Side-chain changes in a minibinder against a bacterial prolyl isomerase

The target is a bacterial peptidyl-prolyl cis-trans isomerase.

Target sequence: MVAELFAADAPNTVNNFVFLANDGFYDDVIFHRVISGFMIQGGDPTGTGRGGPGYRFNDEPVTRPYDRGTLAMANAGPNTNGSQFFIMHADYPLPPNYTIFGKLTSGEDVVDAIAGAQTGANDRPVDPVAISGVTIAES

Starting binder, 70 residues: RGERTKKLWEEFLDENPDLRYMLENYYDPESDEPVPDEIAEYVNEFIRKVSGGKASEKNSRFKVTIDLKQ

Co-folded model of the target and the binder:
Amino acid sequence: MVAELFAADAPNTVNNFVFLANDGFYDDVIFHRVISGFMIQGGDPTGTGRGGPGYRFNDEPVTRPYDRGTLAMANAGPNTNGSQFFIMHADYPLPPNYTIFGKLTSGEDVVDAIAGAQTGANDRPVDPVAISGVTIAES
Amino acid sequence: RGERTKKLWEEFLDENPDLRYMLENYYDPESDEPVPDEIAEYVNEFIRKVSGGKASEKNSRFKVTIDLKQ
């Protein structure tokens, strides 16, 4: 999957994601919660939905819709961003409570495949897909 | 997993003892409450320091490749 990040919209969120990616934080991290017609969620190194990088940071203003292929931060309420993020599987009318920091430029079909997987309790895939690595290219 | 990130964060707390004090005495890590402004400013400083702050620079562009196992 390939995405463009919205550094102008969410500079702190993008800086955090770039740091974690370059640190190898997302290596071997699964998409632990997937909901067809909604989103796929990952970025928790524990794979439980309760983990993060050890710190929390503020929301940044939401100026875009949650369209298919949007990357946004998962949270536990206002200003609780850590490392967890989700990718929209379909356009979905979420309230503007989740900082949008990017959008897929390719690999929406990969999201479709992950979102379509068989799940058990808590929308957890029976066979989770893991990230092998996240590569940042600056231009 | 995440051990280097946690080490960097702990080193930042060692450099900023007032932040450590606030986190230990005024912040409930089990709460869903927003991060207080003073703590949020420190966390933003940390993120800029460890990332290099390049997303805050004019004309910065980032392309991300997420590679999957399987």

All structures and binding effects here are computational predictions, not experimental measurements.

The first mutant carries Lys69→Arg. The binder's Lys69, just past its strand, forms a salt bridge with target Asp28 and lies against Ala130 and Ser132. With this change, predicted affinity stays put, and the starting binder remains the working design. Arginine keeps the salt bridge and a backbone hydrogen bond to Ala130, so the two cations seem interchangeable.

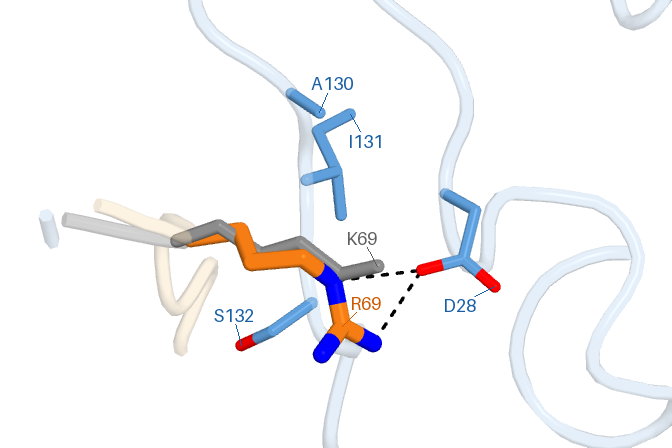
Lys69→Arg beside target Asp28, Ala130 and Ser132, with the old side chain gray, the new one orange and target residues blue. Only one of the repeated predictions is pictured each time, with dashes for its possible hydrogen bonds; the text goes by what most predictions agree on, which may be fewer bonds.

Gln70→Leu replaces the binder's last residue, which has no lasting contact with the target. Modeling suggests that affinity is retained, and glutamine stays. Leucine only grazes target Val129, probably burying too little surface to matter.

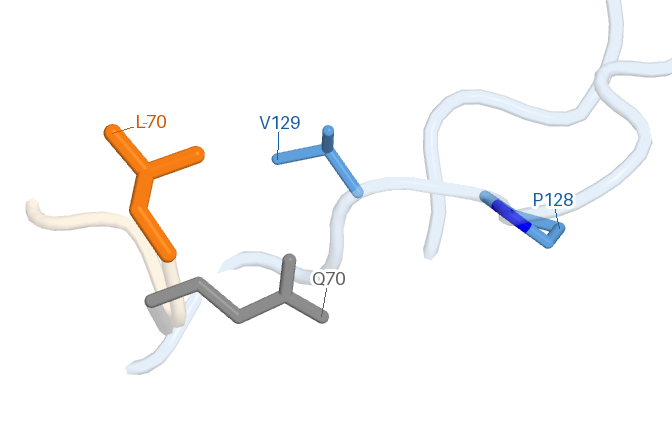
Gln70→Leu near target Pro128 and Val129.

The next mutant combines Glu33→Val, Ile47→Val and Lys63→Phe. Loop residue Glu33 brushes target Thr80; Ile47, in the third helix, rests on target Asn15, Asn16, Tyr55 and Phe57; strand residue Lys63 lies against target Val2. In their presence, predicted binding appears diminished, and the set is dropped. Val33 has no steady partner, the shorter Val47 misses Phe57, and Phe63 shifts to target Glu4. Looser packing at 47 is a plausible cause, but the three effects cannot be separated.

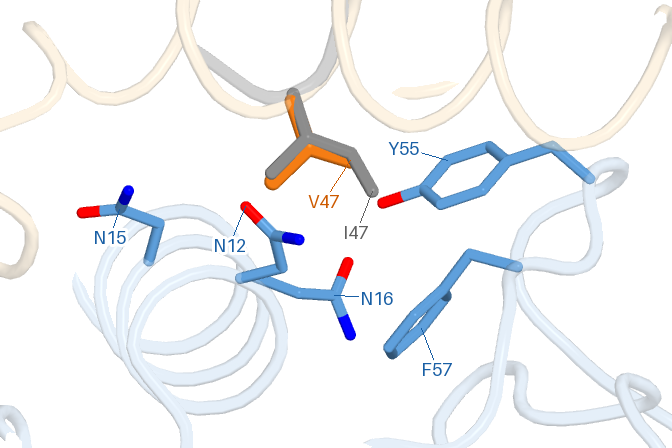
Ile47→Val among target Asn15, Asn16, Tyr55 and Phe57.

Lys69→Asn removes the binder charge that pairs with target Asp28. So edited, the binder is expected to bind about as strongly, and lysine is kept. Asparagine hydrogen-bonds to Asp28 and preserves the backbone bond to Ala130, suggesting that a neutral polar partner suffices.

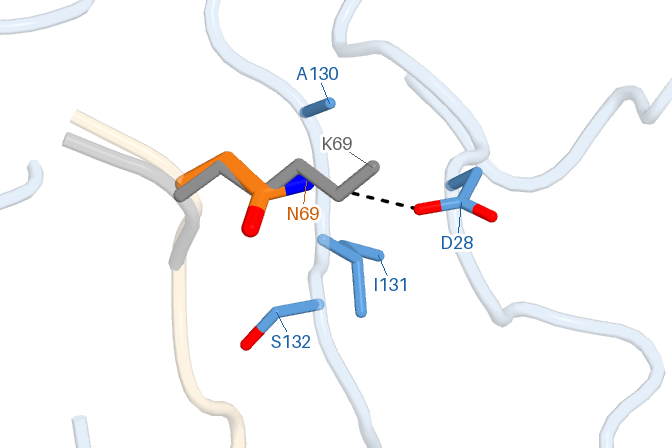
Lys69→Asn beside target Asp28, Ala130 and Ser132.

Ala55→Pro alters a binder loop residue that nestles against target Pro11, Val14 and Asn15 and hydrogen-bonds to Asn15 through its backbone. What this does to predicted binding is reduce it, so alanine stays. Proline scarcely reaches Asn15, and the neighboring Lys54 also loses its backbone bond to that residue. Proline's rigid ring and missing amide hydrogen probably disturb the loop's fit.

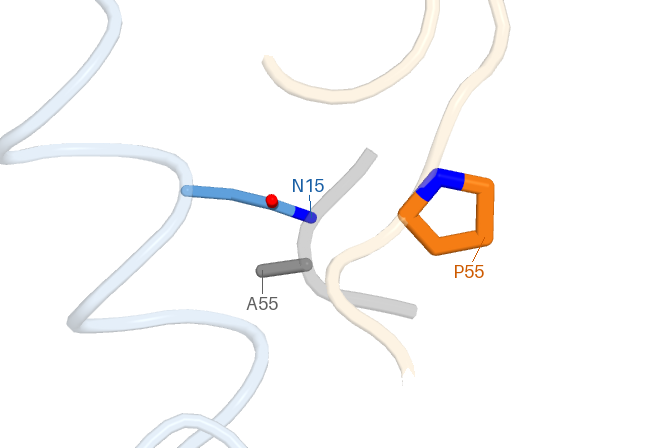
Ala55→Pro near target Asn15, with the old binder laid onto the new pose.

Lys54→Ile replaces the binder lysine that forms a salt bridge with target Glu138. Affinity will probably hold steady, and the change is not adopted. Isoleucine gives up Glu138 but keeps the backbone bond to target Asn15, so the ion pair seems dispensable.

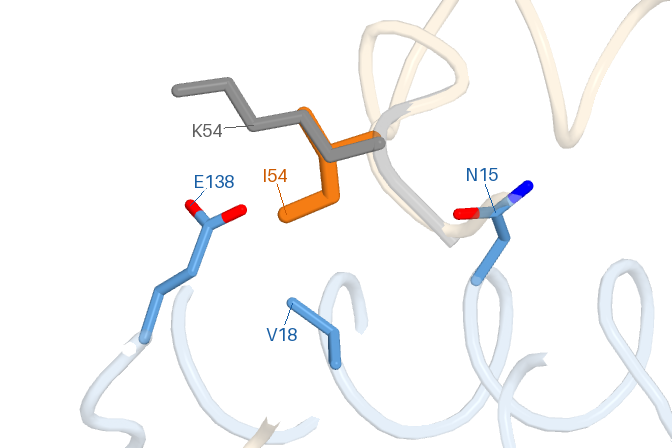
Lys54→Ile near target Asn15, Val18 and Glu138.

Glu33→Asp shortens a binder side chain that only skims target Thr80. Modeling suggests unchanged affinity, and glutamate remains. Aspartate has the same charge and the same faint contact, leaving the interface much as it was.

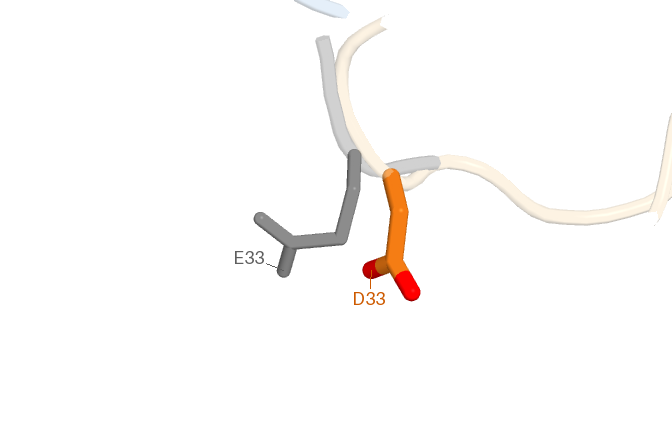
Glu33→Asp, with no target residue close enough to be drawn.

Asp32→Met, Phe62→His and Thr65→Leu come together. The binder's Asp32 lightly touches target Ala76, Pro78 and Thr80. In the strand, Phe62 sits among target Leu5, Ala7, Val14, Val18, Ile136 and Glu138, while Thr65 pairs its backbone with target Thr135. Computed binding appears weakened, and all three are discarded. The model cannot place this mutant reliably, so its contacts are unknown. A polar histidine in a largely hydrophobic pocket is the natural suspect, though it is not tested alone.

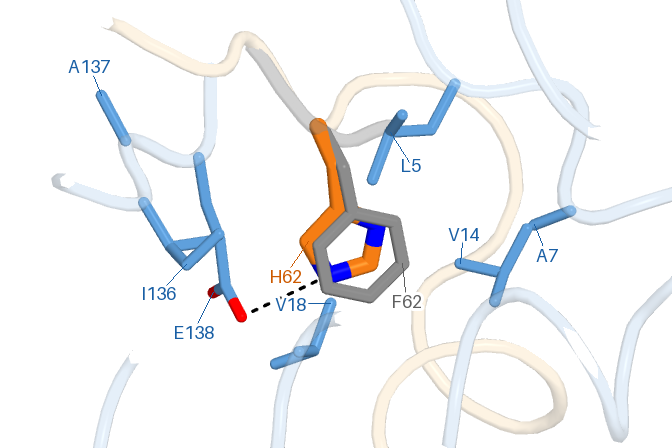
Phe62→His among target Leu5, Val14, Val18 and Ile136.

Arg61→Tyr changes a binder strand residue held by backbone pairing with target Ser139. The edited binder is predicted to bind just as strongly, and arginine stays. Tyrosine keeps that pairing and adds contact with target Glu4; the backbone apparently does the useful work.

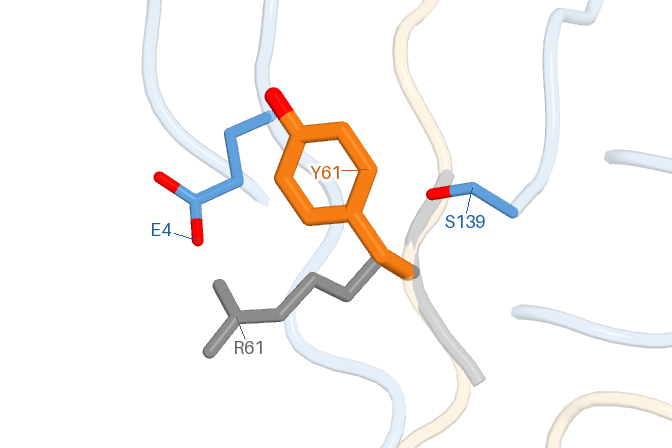
Arg61→Tyr beside target Glu4 and Ser139.

Another mutant joins Ser56→Leu, Lys63→Arg and Leu68→Ile. The binder's Ser56 hydrogen-bonds to target Asn15, Lys63 lies on Val2, and Leu68 contacts Met1, Val129 and Ile131. Their predicted effect on binding is essentially nothing, and none is taken up here. Leu56 trades its hydrogen bond for contact with target Pro11, Arg63 behaves like lysine, and Ile68 exchanges target Val129 for Phe31 and Ile114. Small gains and losses may cancel.

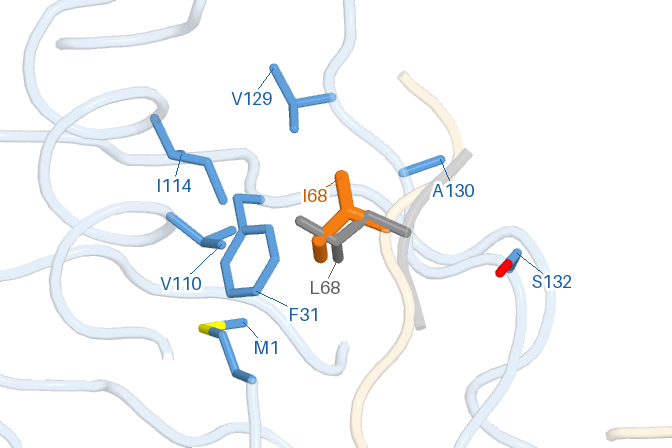
Leu68→Ile near target Met1, Phe31, Ile114 and Val129.

Pro29→His, Ile47→Asn and Asp67→Glu affect three regions of the binder. Pro29 makes a backbone bond to target Arg56, Ile47 covers the patch around target Tyr55 and Phe57, and Asp67 pairs with the backbone of target Ser132 and Gly133. With these changes affinity will probably decrease, and they are set aside. No trustworthy pose emerges. Asparagine would suit the aromatic patch poorly, but the other changes may contribute.

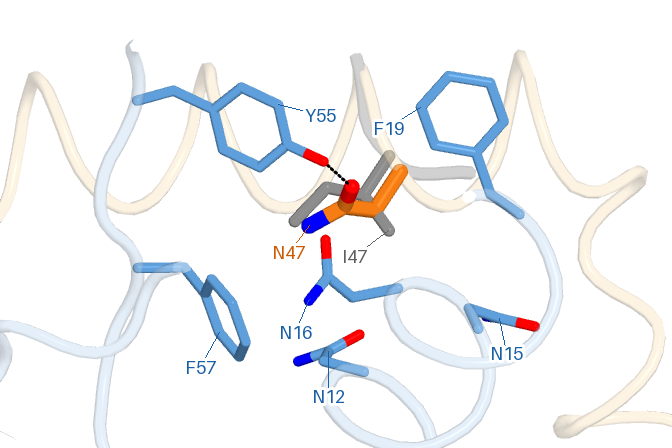
Ile47→Asn near target Asn15, Asn16, Tyr55 and Phe57.

Arg4→Met, Pro29→Val and Lys63→Arg are tried next. Arg4, in the binder's first helix, forms a salt bridge with target Asp23; Pro29 bonds to target Arg56, and Lys63 rests on target Val2. Modeling suggests that the binder gains affinity, and this mutant becomes the working design. Val29 and Arg63 preserve the earlier contacts. The salt bridge gives way to backbone hydrogen bonds from binder Met4 and Gly2 to Asp23, while binder Thr5 reaches target Leu20. Binder Val35 picks up target Phe57 as Val43 releases it. A better-seated first helix may help, though no single change can be credited.

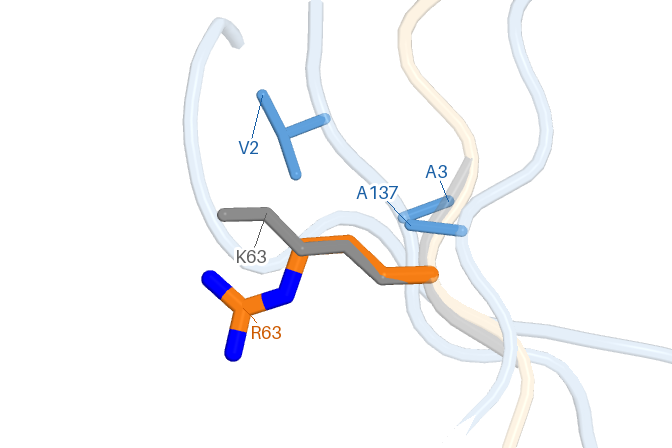
Lys63→Arg beside target Val2, Ala3 and Ala137.

Arg1→Ser shrinks the binder's first residue, which now lies against target Gly24. In its presence, predicted binding appears enhanced, and serine joins the working design. It only brushes target Gly24, Phe25 and Asp27. Binder Met4 now leans on Asp23 as the two recent backbone bonds disappear, and Val29 settles against target Tyr55 and Arg56. A small terminal residue may let the binder sit more comfortably.

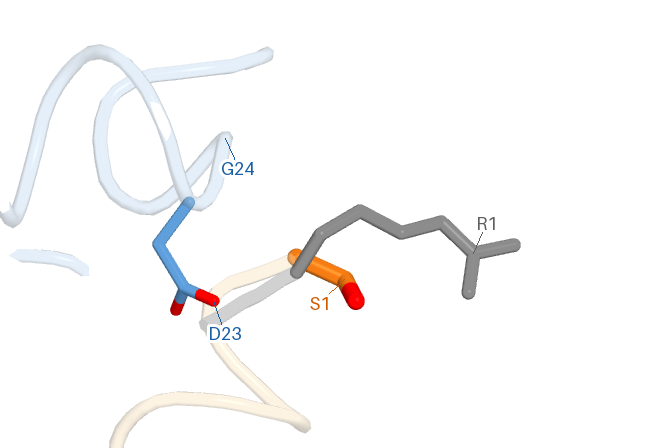
Arg1→Ser near target Asp23 and Gly24.

Pro34→Tyr, Ile47→Tyr and Asp67→Ser follow. The binder's Pro34 skims target Pro78, Asn79 and Thr80, Ile47 occupies its patch by Tyr55 and Phe57, and Asp67 pairs with Ser132 and Gly133. So edited, the binder is expected to bind far less strongly, and the set is rejected. Its pose is too uncertain to read. Tyrosine may crowd position 47, though that change again has company.

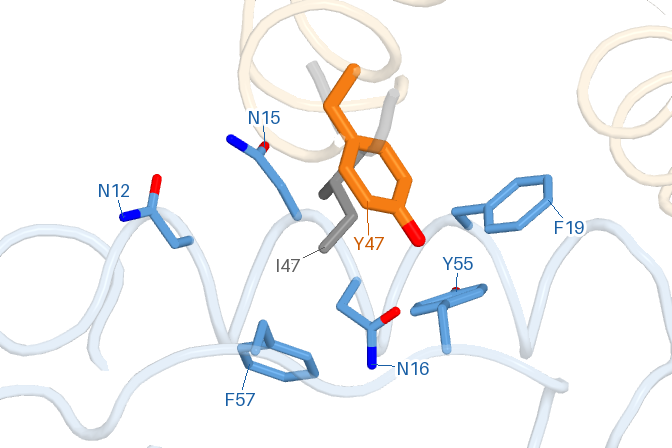
Ile47→Tyr near target Asn15, Tyr55 and Phe57, with the mutant laid onto the earlier design's pose.

The next mutant has Ser1→Thr, Val35→Ala and Ile66→Phe. The binder's Ser1 hovers by target Gly24; Val35 contacts target Arg56, Phe57 and Asn79, sharing a backbone bond with the last; Ile66 fits against target Met1, Ile131 and Val134. Together they sharply reduce predicted binding and are not kept. Thr1 gains a backbone bond to target Asp23, but Ala35 retains only a faint touch on Asn79. Phe66 leaves Ile131 and reaches target Phe17, Leu71 and Phe85. Lost loop packing or an oversized strand residue could each be responsible.

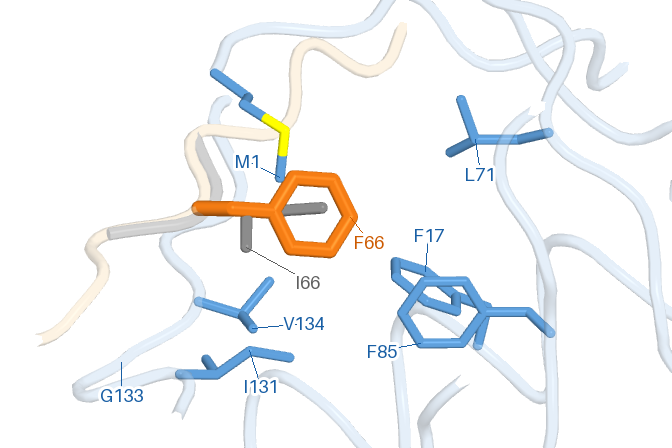
Ile66→Phe among target Met1, Phe17, Leu71, Phe85 and Val134.

Val29→Ala trims the binder side chain lying on target Tyr55 and Arg56. With this change, affinity will probably fall steeply, so valine stays. Alanine keeps the backbone bond to Arg56 but loses both packing contacts. Valine, like the original proline, may supply bulk or loop stiffness that alanine lacks.

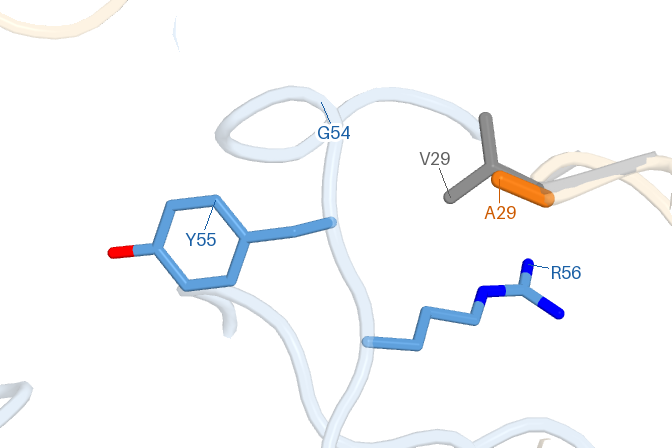
Val29→Ala beside target Gly54, Tyr55 and Arg56.

Ser1→Tyr puts a ring where the binder lightly touches target Gly24, Phe25 and Asp27. Modeling suggests a large loss of affinity, and serine is retained. Tyrosine makes similarly faint contacts, adding target Pro45, which hardly explains the loss. Since arginine also trails serine, bulk seems unwelcome here.

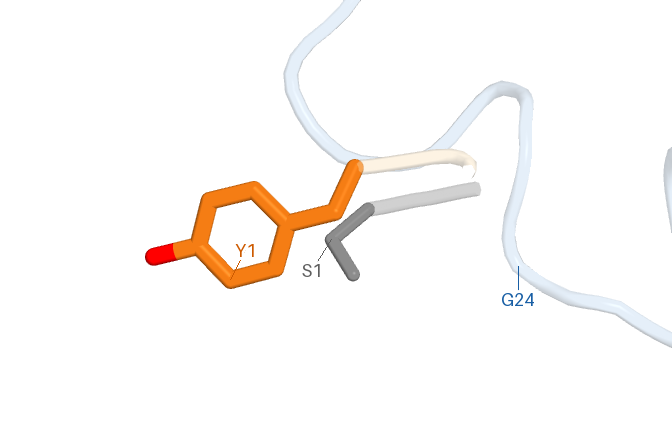
Ser1→Tyr near target Gly24.

Ala55→Gln enlarges the binder residue now tucked against target Ala7, Pro11, Val14 and Asn15. Predicted binding appears greatly diminished, and alanine remains. Glutamine hydrogen-bonds to Asn15 but loses the snug packing, and binder Lys54 again loses its backbone bond to Asn15. Together with proline, this suggests a niche with room for little more than a methyl group.

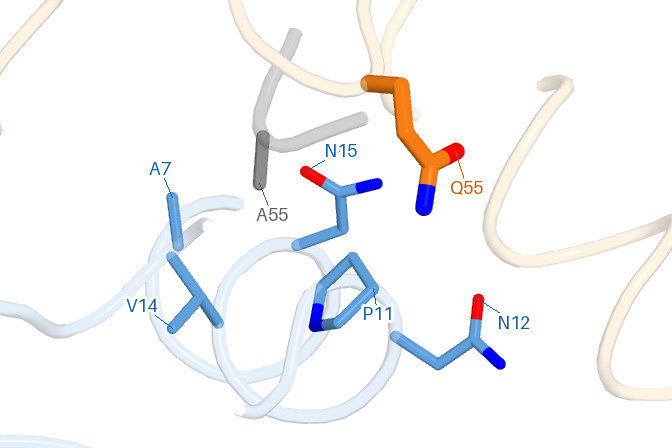
Ala55→Gln near target Ala7, Pro11, Val14 and Asn15.

Arg48→Phe replaces a residue in the binder's third helix with no steady target contact. The edited binder is predicted to bind more strongly, and the change is kept. Phenylalanine merely grazes target Asn15. Elsewhere, binder Asp32 gains contact with target Ala76, while Val29 loses its packing, so that packing alone cannot account for valine's advantage over alanine. The contacts do not explain the gain.

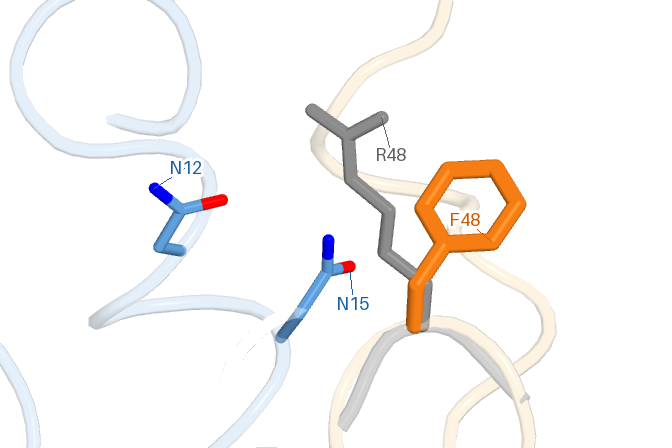
Arg48→Phe near target Asn12 and Asn15.

This last working design is the best overall, carrying Arg1→Ser, Arg4→Met, Pro29→Val, Arg48→Phe and Lys63→Arg. Its predicted binding is far better than that of the starting binder, and its interface is modeled with confidence.

Final binder: SGEMTKKLWEEFLDENPDLRYMLENYYDVESDEPVPDEIAEYVNEFIFKVSGGKASEKNSRFRVTIDLKQ

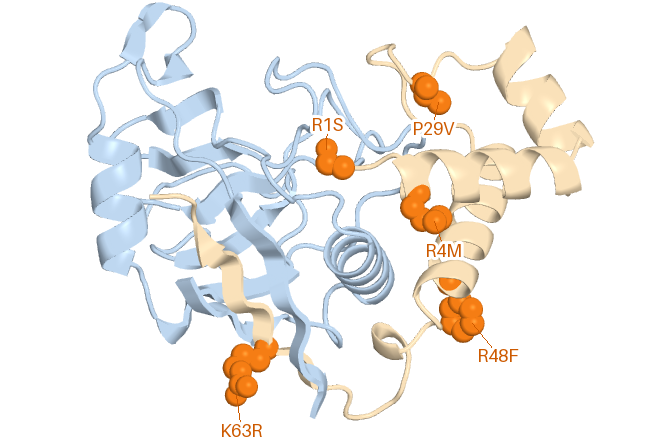
The final complex, with the target pale blue, the binder pale orange and side chains that differ from the start as orange spheres.

For this target, the predictions favor a binder strand, residues 61 to 68, whose backbone pairs with both ends of the target chain. Hydrophobic Phe62, Val64, Ile66 and Leu68 anchor it, while positions 61 and 69 tolerate different side chains. On the helical side, binder Thr5, Leu8, Phe46 and Val50 cover target Phe19, and Trp9, Val43, Phe46 and Ile47 cover target Tyr55. In the loops, the predictions favor alanine at 55 against target Val14 and Asn15, valine over alanine at 29, and probably valine at 35 beside target Arg56 and Phe57. They also favor serine at 1 and, for unclear reasons, phenylalanine at 48. The salt bridges from binder positions 4, 54 and 69 appear expendable.

The predictions argue against bulk at binder position 1 and against proline or glutamine at 55. More tentatively, because these changes come only in combinations, they argue against replacing Ile47, making position 62 polar or enlarging Ile66.